Target: antigen 43 (Ag43), the CP4-44 prophage autotransporter of Escherichia coli: MEGKADNVVLENGGRLDVLTGHTATNTRVDDGGTLDVRNGGTATTVSMGNGGVLLADSGAAVSGTRSDGKAFSIGGGQADALMLEKGSSFTLNAGDTATDTTVNGGLFTARGGTLAGTTTLNNGAILTLSGRR

Starting nanobody (both chains numbered sequentially): QVQLVESGGGLVQAGGSLRLSCTASGYTGNFQGMAWYRQAPGKERELVAAIGVFGNANYADSVKGRFTISRDNTKNTVSLQMDSLKPEDTAVYYCNAESPDPSTGRIRDFWGQGTQVTVSS

All structures and binding outcomes here are computed predictions, not measurements.

## Step 1: G33->S + P100->S + T104->S

With these mutations, the binder's hold is predicted to tighten greatly. G33 only grazes the target, whereas S33 hydrogen-bonds to the backbone of target G69 and rests against K70 and A71. S100 keeps proline's contact with target S63 and trades A71 for hydrogen bonds to S73 and the F72 backbone. S104 loses a backbone bond to target Q78. Small hydroxyl side chains plausibly suit this exposed backbone, though no single mutation can take the credit. The variant becomes the parent.

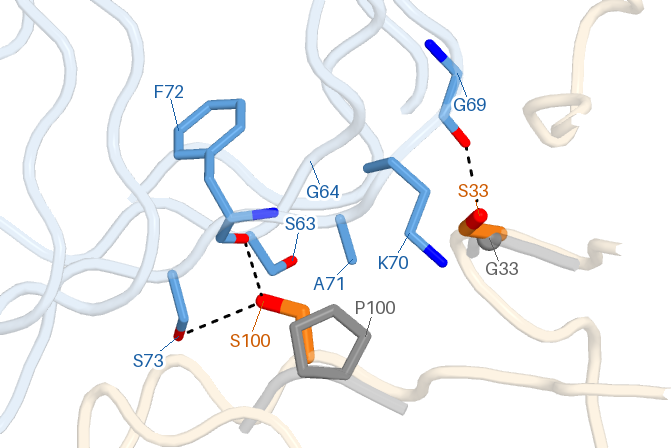
P100->S and G33->S near target S63, G69, K70, F72 and S73, with old side chains gray, new ones orange and target residues blue. Each close-up shows one of several predicted models, with close polar atoms joined by dashes; the text counts only contacts that most of the models share.

## Step 2: G105->A

This variant is modelled as a far weaker binder than the parent. Alanine touches target Q78 but gives up glycine's backbone-to-backbone bond with target G75, and binder S100 loses target S63 and S73. The loop may need a shape that glycine adopts more easily. The parent stays.

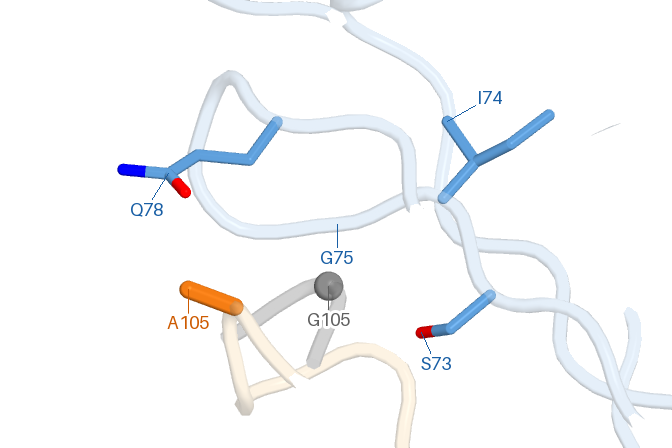
G105->A beside target S73, G75 and Q78.

## Step 3: A50->W + N58->M

Carrying this pair, the nanobody is expected to bind much more weakly. Binder position 50 exchanges target K70 for D68, while M58 keeps little of asparagine's contact with D68. Binder N96 also loses its hydrogen bond to target K70, so the added bulk may disturb the lysine's polar surroundings. Neither mutation is kept.

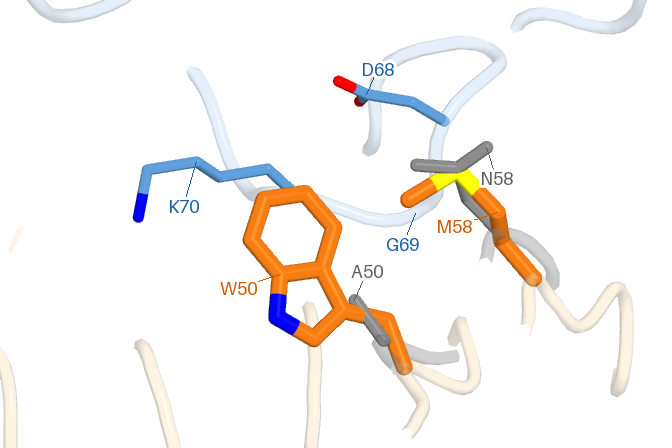
A50->W and N58->M with target D68, G69 and K70.

## Step 4: N56->T

The N56->T variant is a worse binder in the prediction. Asparagine hydrogen-bonds to the backbone of target R66, whereas threonine merely brushes S67 and G69. The shorter, branched side chain probably cannot span the gap. N56 stays.

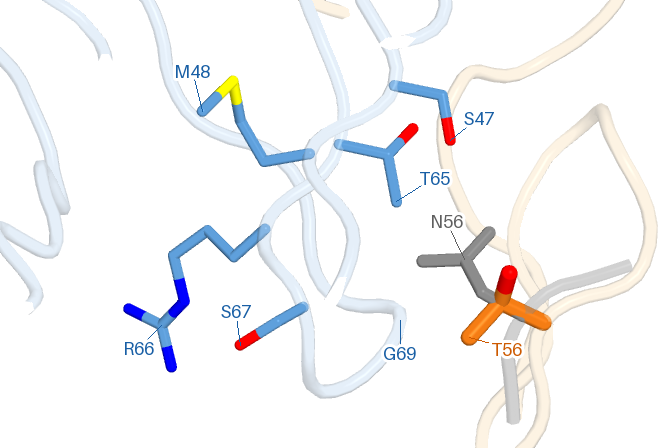
N56->T near target R66, S67 and G69.

## Step 5: V53->Y + N58->S

Predicted binding goes up against the parent. Y53 lies against target T45, which valine scarcely reaches. S58 keeps the contact with target D68 and adds a hydrogen bond to its backbone. Elsewhere, binder N56 gains a bond to target T65, while binder A50 loses target G69 and binder S100 its bond to target S73. Longer reach at 53 and a well-placed hydroxyl at 58 may both contribute. The pair is carried forward.

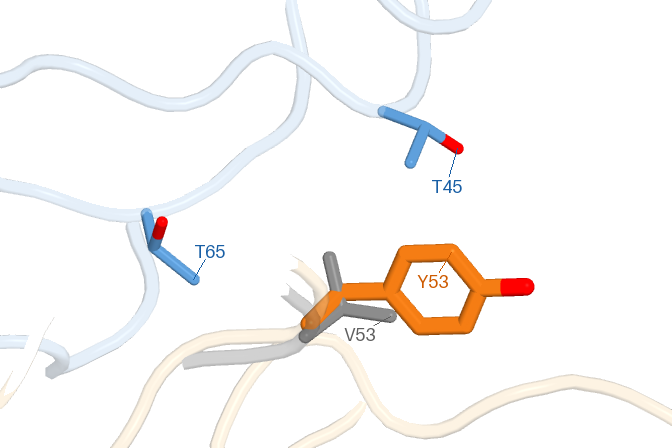
V53->Y beside target T45 and T65.

## Step 6: P102->T

With P102->T, the modelled hold stays about the same. Threonine keeps proline's contacts with target A61 and S63 and adds V62, suggesting that either compact side chain fills this spot. The parent retains proline.

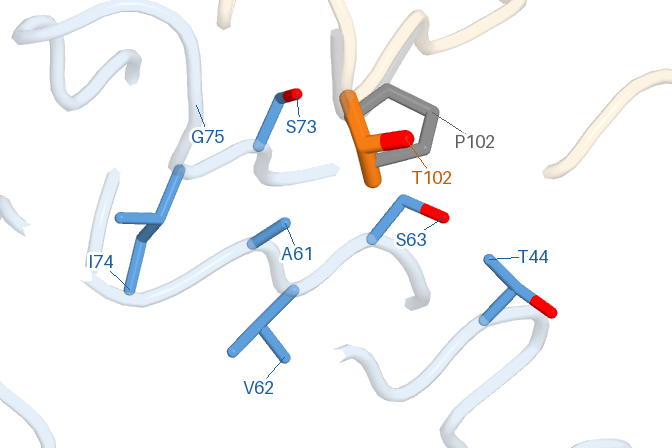
P102->T with target A61, V62 and S63.

## Step 7: Q32->F

This variant is predicted to be a weaker binder. Phenylalanine extends the contact from target G64 to S63 and A71, and its backbone bonds to target T65. However, binder Y53, F54 and N56 lose contacts with target T45, N26 and S47, respectively. Accommodating the ring seems to cost the neighboring CDR2 loop more than it returns. Q32 stays.

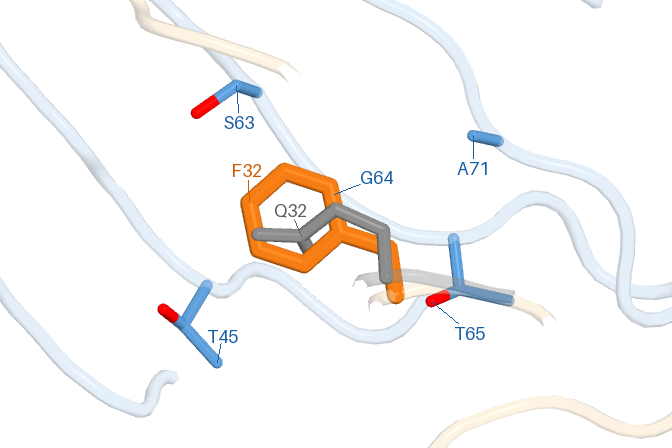
Q32->F among target S63, G64, T65 and A71.

## Step 8: F54->T + S103->L + I107->W

Carrying these mutations, the binder is computed to be far weaker, and it docks differently. In the parent, F54 covers target N26, R28, T45 and S47, S103 makes a backbone bond with target G76, and I107 sits against target A71, F72 and D80. Now T54 lies by target G59, G76 and G77, L103 has no lasting partner, and W107 meets target T91 and R111. These contacts reflect the move and do not identify its cause. The variant is dropped.

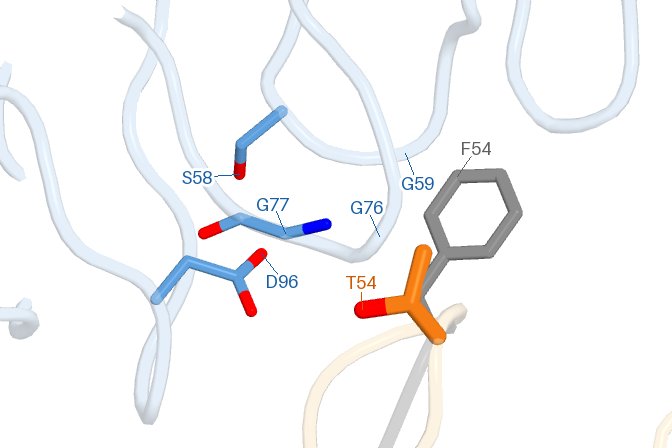
F54->T near target G59, G76 and G77, with the parent superposed on the variant's pose.

## Step 9: F54->Y + S58->A + I107->E

This variant is a much worse binder in the model, again in a different pose. Y54 moves to target G59, A60 and G76, A58 loses the bond to target D68, and E107 forms a salt bridge with target R111. A carboxylate at 107 would plausibly be unwelcome at the original site beside target D80, but its effect is not isolated. The parent stands.

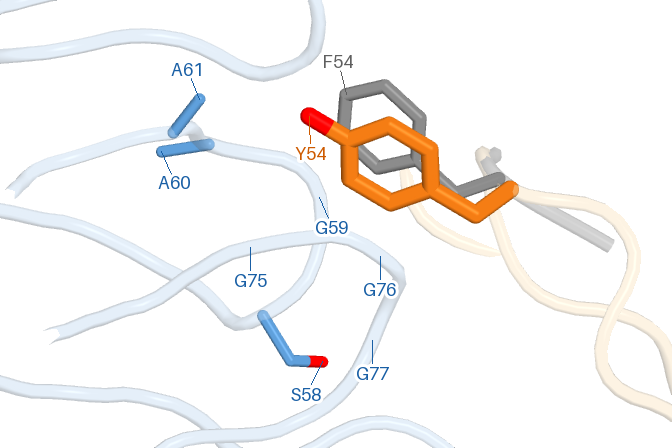
F54->Y near target G59, A60 and G76, with the parent superposed on the variant's pose.

## Step 10: S58->P + G105->Y

Computed binding falls sharply. P58 touches target D68 and G69 but cannot donate serine's hydrogen bond. Y105 leans on target G75 and G76, replacing the backbone bond to G75 with one to S73. Binder Q32 gains bonds to the target backbone, but binder A50 loses target K70 and binder N56 its bond to target R66. Losing glycine may matter, as in step 2, though proline could also contribute. Both are discarded.

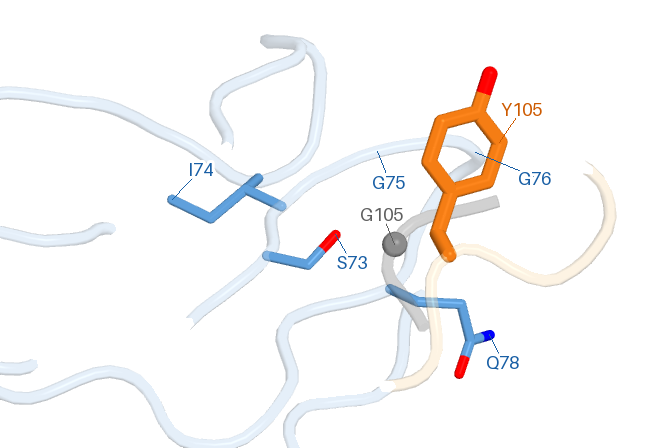
G105->Y beside target S73, G75 and G76.

## Step 11: I107->V

With I107->V, the predicted hold tightens. Valine preserves the contacts with target A71, F72 and D80, including the backbone bond to D80, and binder Q32 gains a hydrogen bond to target T45. The smaller side chain may let the binder settle better, but the local contacts do not explain the gain. This becomes the parent.

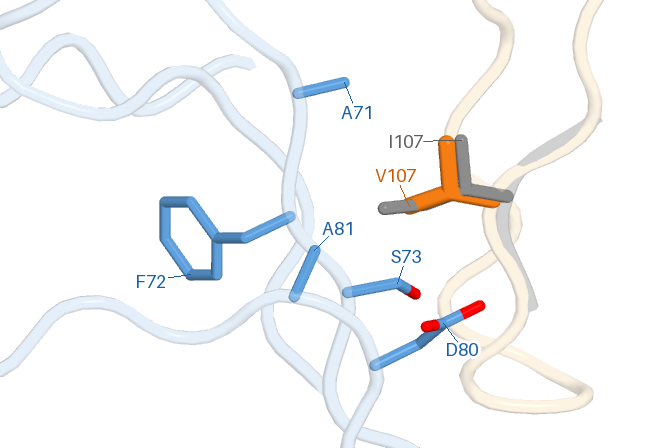
I107->V against target A71, F72 and D80.

## Step 12: I51->T + S100->T

This variant is modelled as a far weaker binder. In the current parent, I51 skims target G69, while S100 contacts target S63 and bonds to the F72 backbone and, once again, S73. Neither threonine keeps a stable contact, and binder Q32, N56 and D101 lose hydrogen bonds too. An extra methyl may crowd position 100, or a polar residue at 51 may unsettle CDR2. Neither is kept.

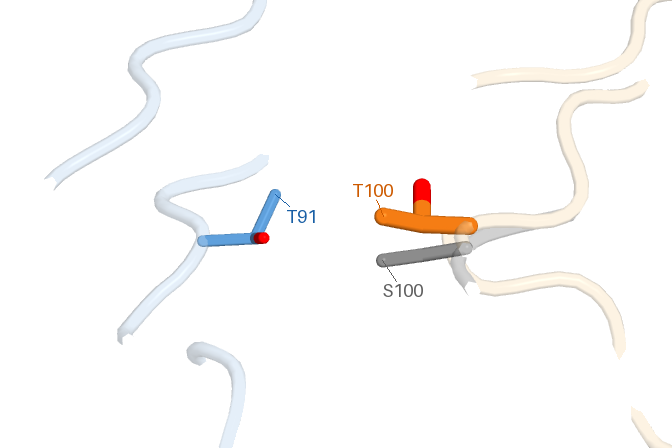
S100->T and target T91, with the parent superposed on the variant's pose.

## Step 13: S100->A + S103->R + S104->R

Carrying this set, the nanobody is expected to bind far less well. A100 lacks the hydroxyl and loses the bonds to target F72 and S73. R103 loses the backbone bond to target G76, and R104, like serine before it, hardly engages the target. The arginines appear to offer nothing in exchange for the lost bonds. The parent is unchanged.

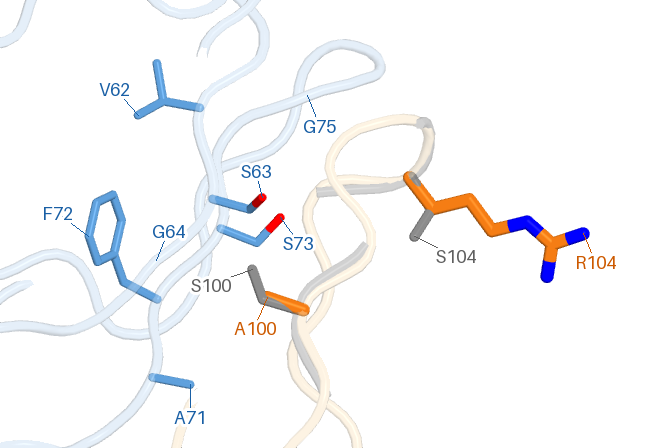
S100->A and S104->R near target S63, F72, S73 and G75.

## Step 14: A35->F + S103->V

This variant is a far worse binder by prediction and cannot be placed reliably on the target. In the parent, A35 just reaches target K70 and S103 bonds to target G76. Phenylalanine might crowd the lysine, but there are no trustworthy new contacts to confirm it. The pair is dropped.

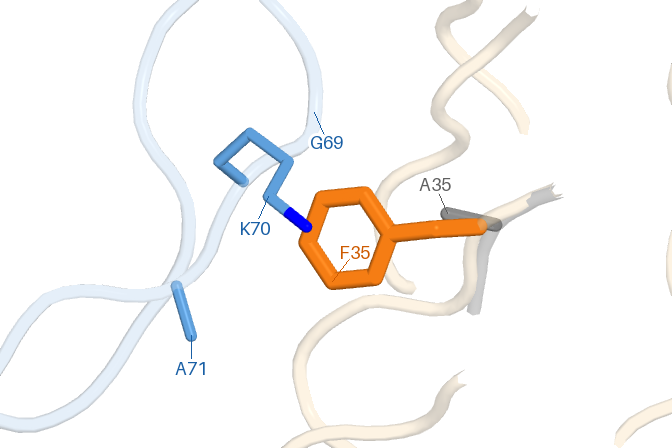
A35->F near target G69, K70 and A71, with the variant superposed on the parent's pose.

## Step 15: S100->Q

Predicted binding drops steeply, and the docking becomes uncertain. This lone mutation shows that binder position 100 is sensitive in itself. Glutamine can hydrogen-bond, but is probably too long for serine's place among target S63, F72 and S73. S100 stays.

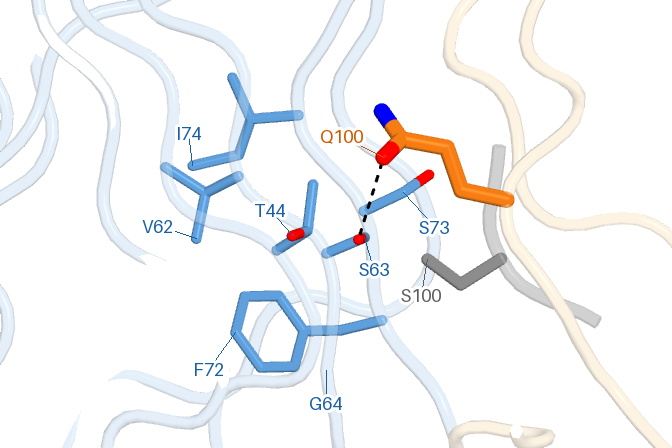
S100->Q among target S63, F72 and S73.

## Step 16: Y53->G + S58->A + S104->Y

With these mutations, the hold is predicted to loosen greatly, and no dependable binding mode emerges. They remove the ring that meets target T45 and the hydroxyl beside target D68, and add bulk near target G75, G76 and Q78. Their effects cannot be separated, and the parent is retained.

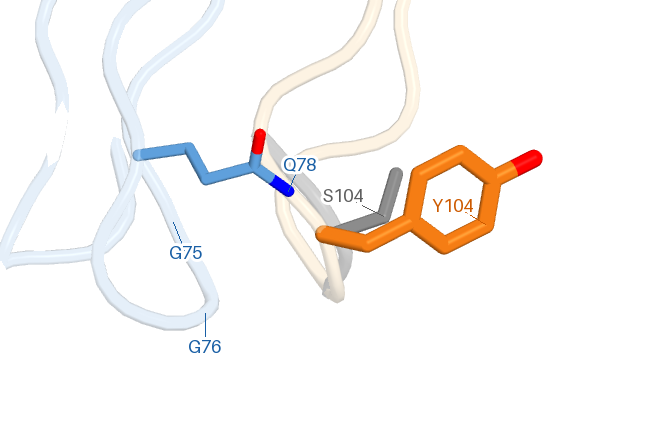
S104->Y beside target G75, G76 and Q78.

## Resulting design

The best design comes from step 11 and is predicted to bind far better than the start, with a confidently modelled interface. It carries G33->S + V53->Y + N58->S + P100->S + T104->S + I107->V.

Sequence: QVQLVESGGGLVQAGGSLRLSCTASGYTGNFQSMAWYRQAPGKERELVAAIGYFGNASYADSVKGRFTISRDNTKNTVSLQMDSLKPEDTAVYYCNAESSDPSSGRVRDFWGQGTQVTVSS

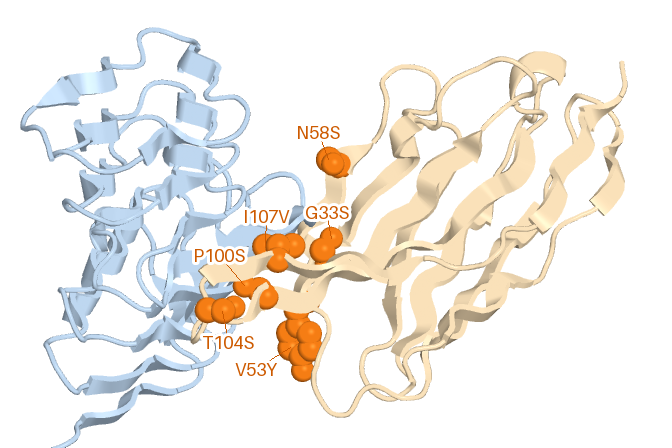
The whole final complex, with the target pale blue, the binder pale orange and side chains that differ from the start as orange spheres.

## What this target wants

The predictions favor small polar side chains that reach the target's exposed backbone: binder S33 to target G69, N56 to R66, S58 to D68 and S100 to F72. Target K70 is held by hydrogen bonds from binder Y37 and N96 and a salt bridge from binder E98, with small residues nearby at binder positions 35 and 50.

Aromatic rings fit at binder 53 and 54, over the patch around target T45. In CDR3, the backbones of D101, S103 and G105 bond to target S73, G76 and G75, respectively, and glycine is preferred at 105. Binder position 107 favors valine over isoleucine against target A71, F72 and D80, while 102 accepts proline or threonine.

The predictions disfavor phenylalanine at binder 32, threonine at 56, glutamine at 100 and alanine at 105. Bulk at 35, 50, 103, 104 or 107, and negative charge at 107, are also suspect, though seen only alongside other mutations. Overall, they favor preserving the hydrogen-bond network over adding contact with larger side chains.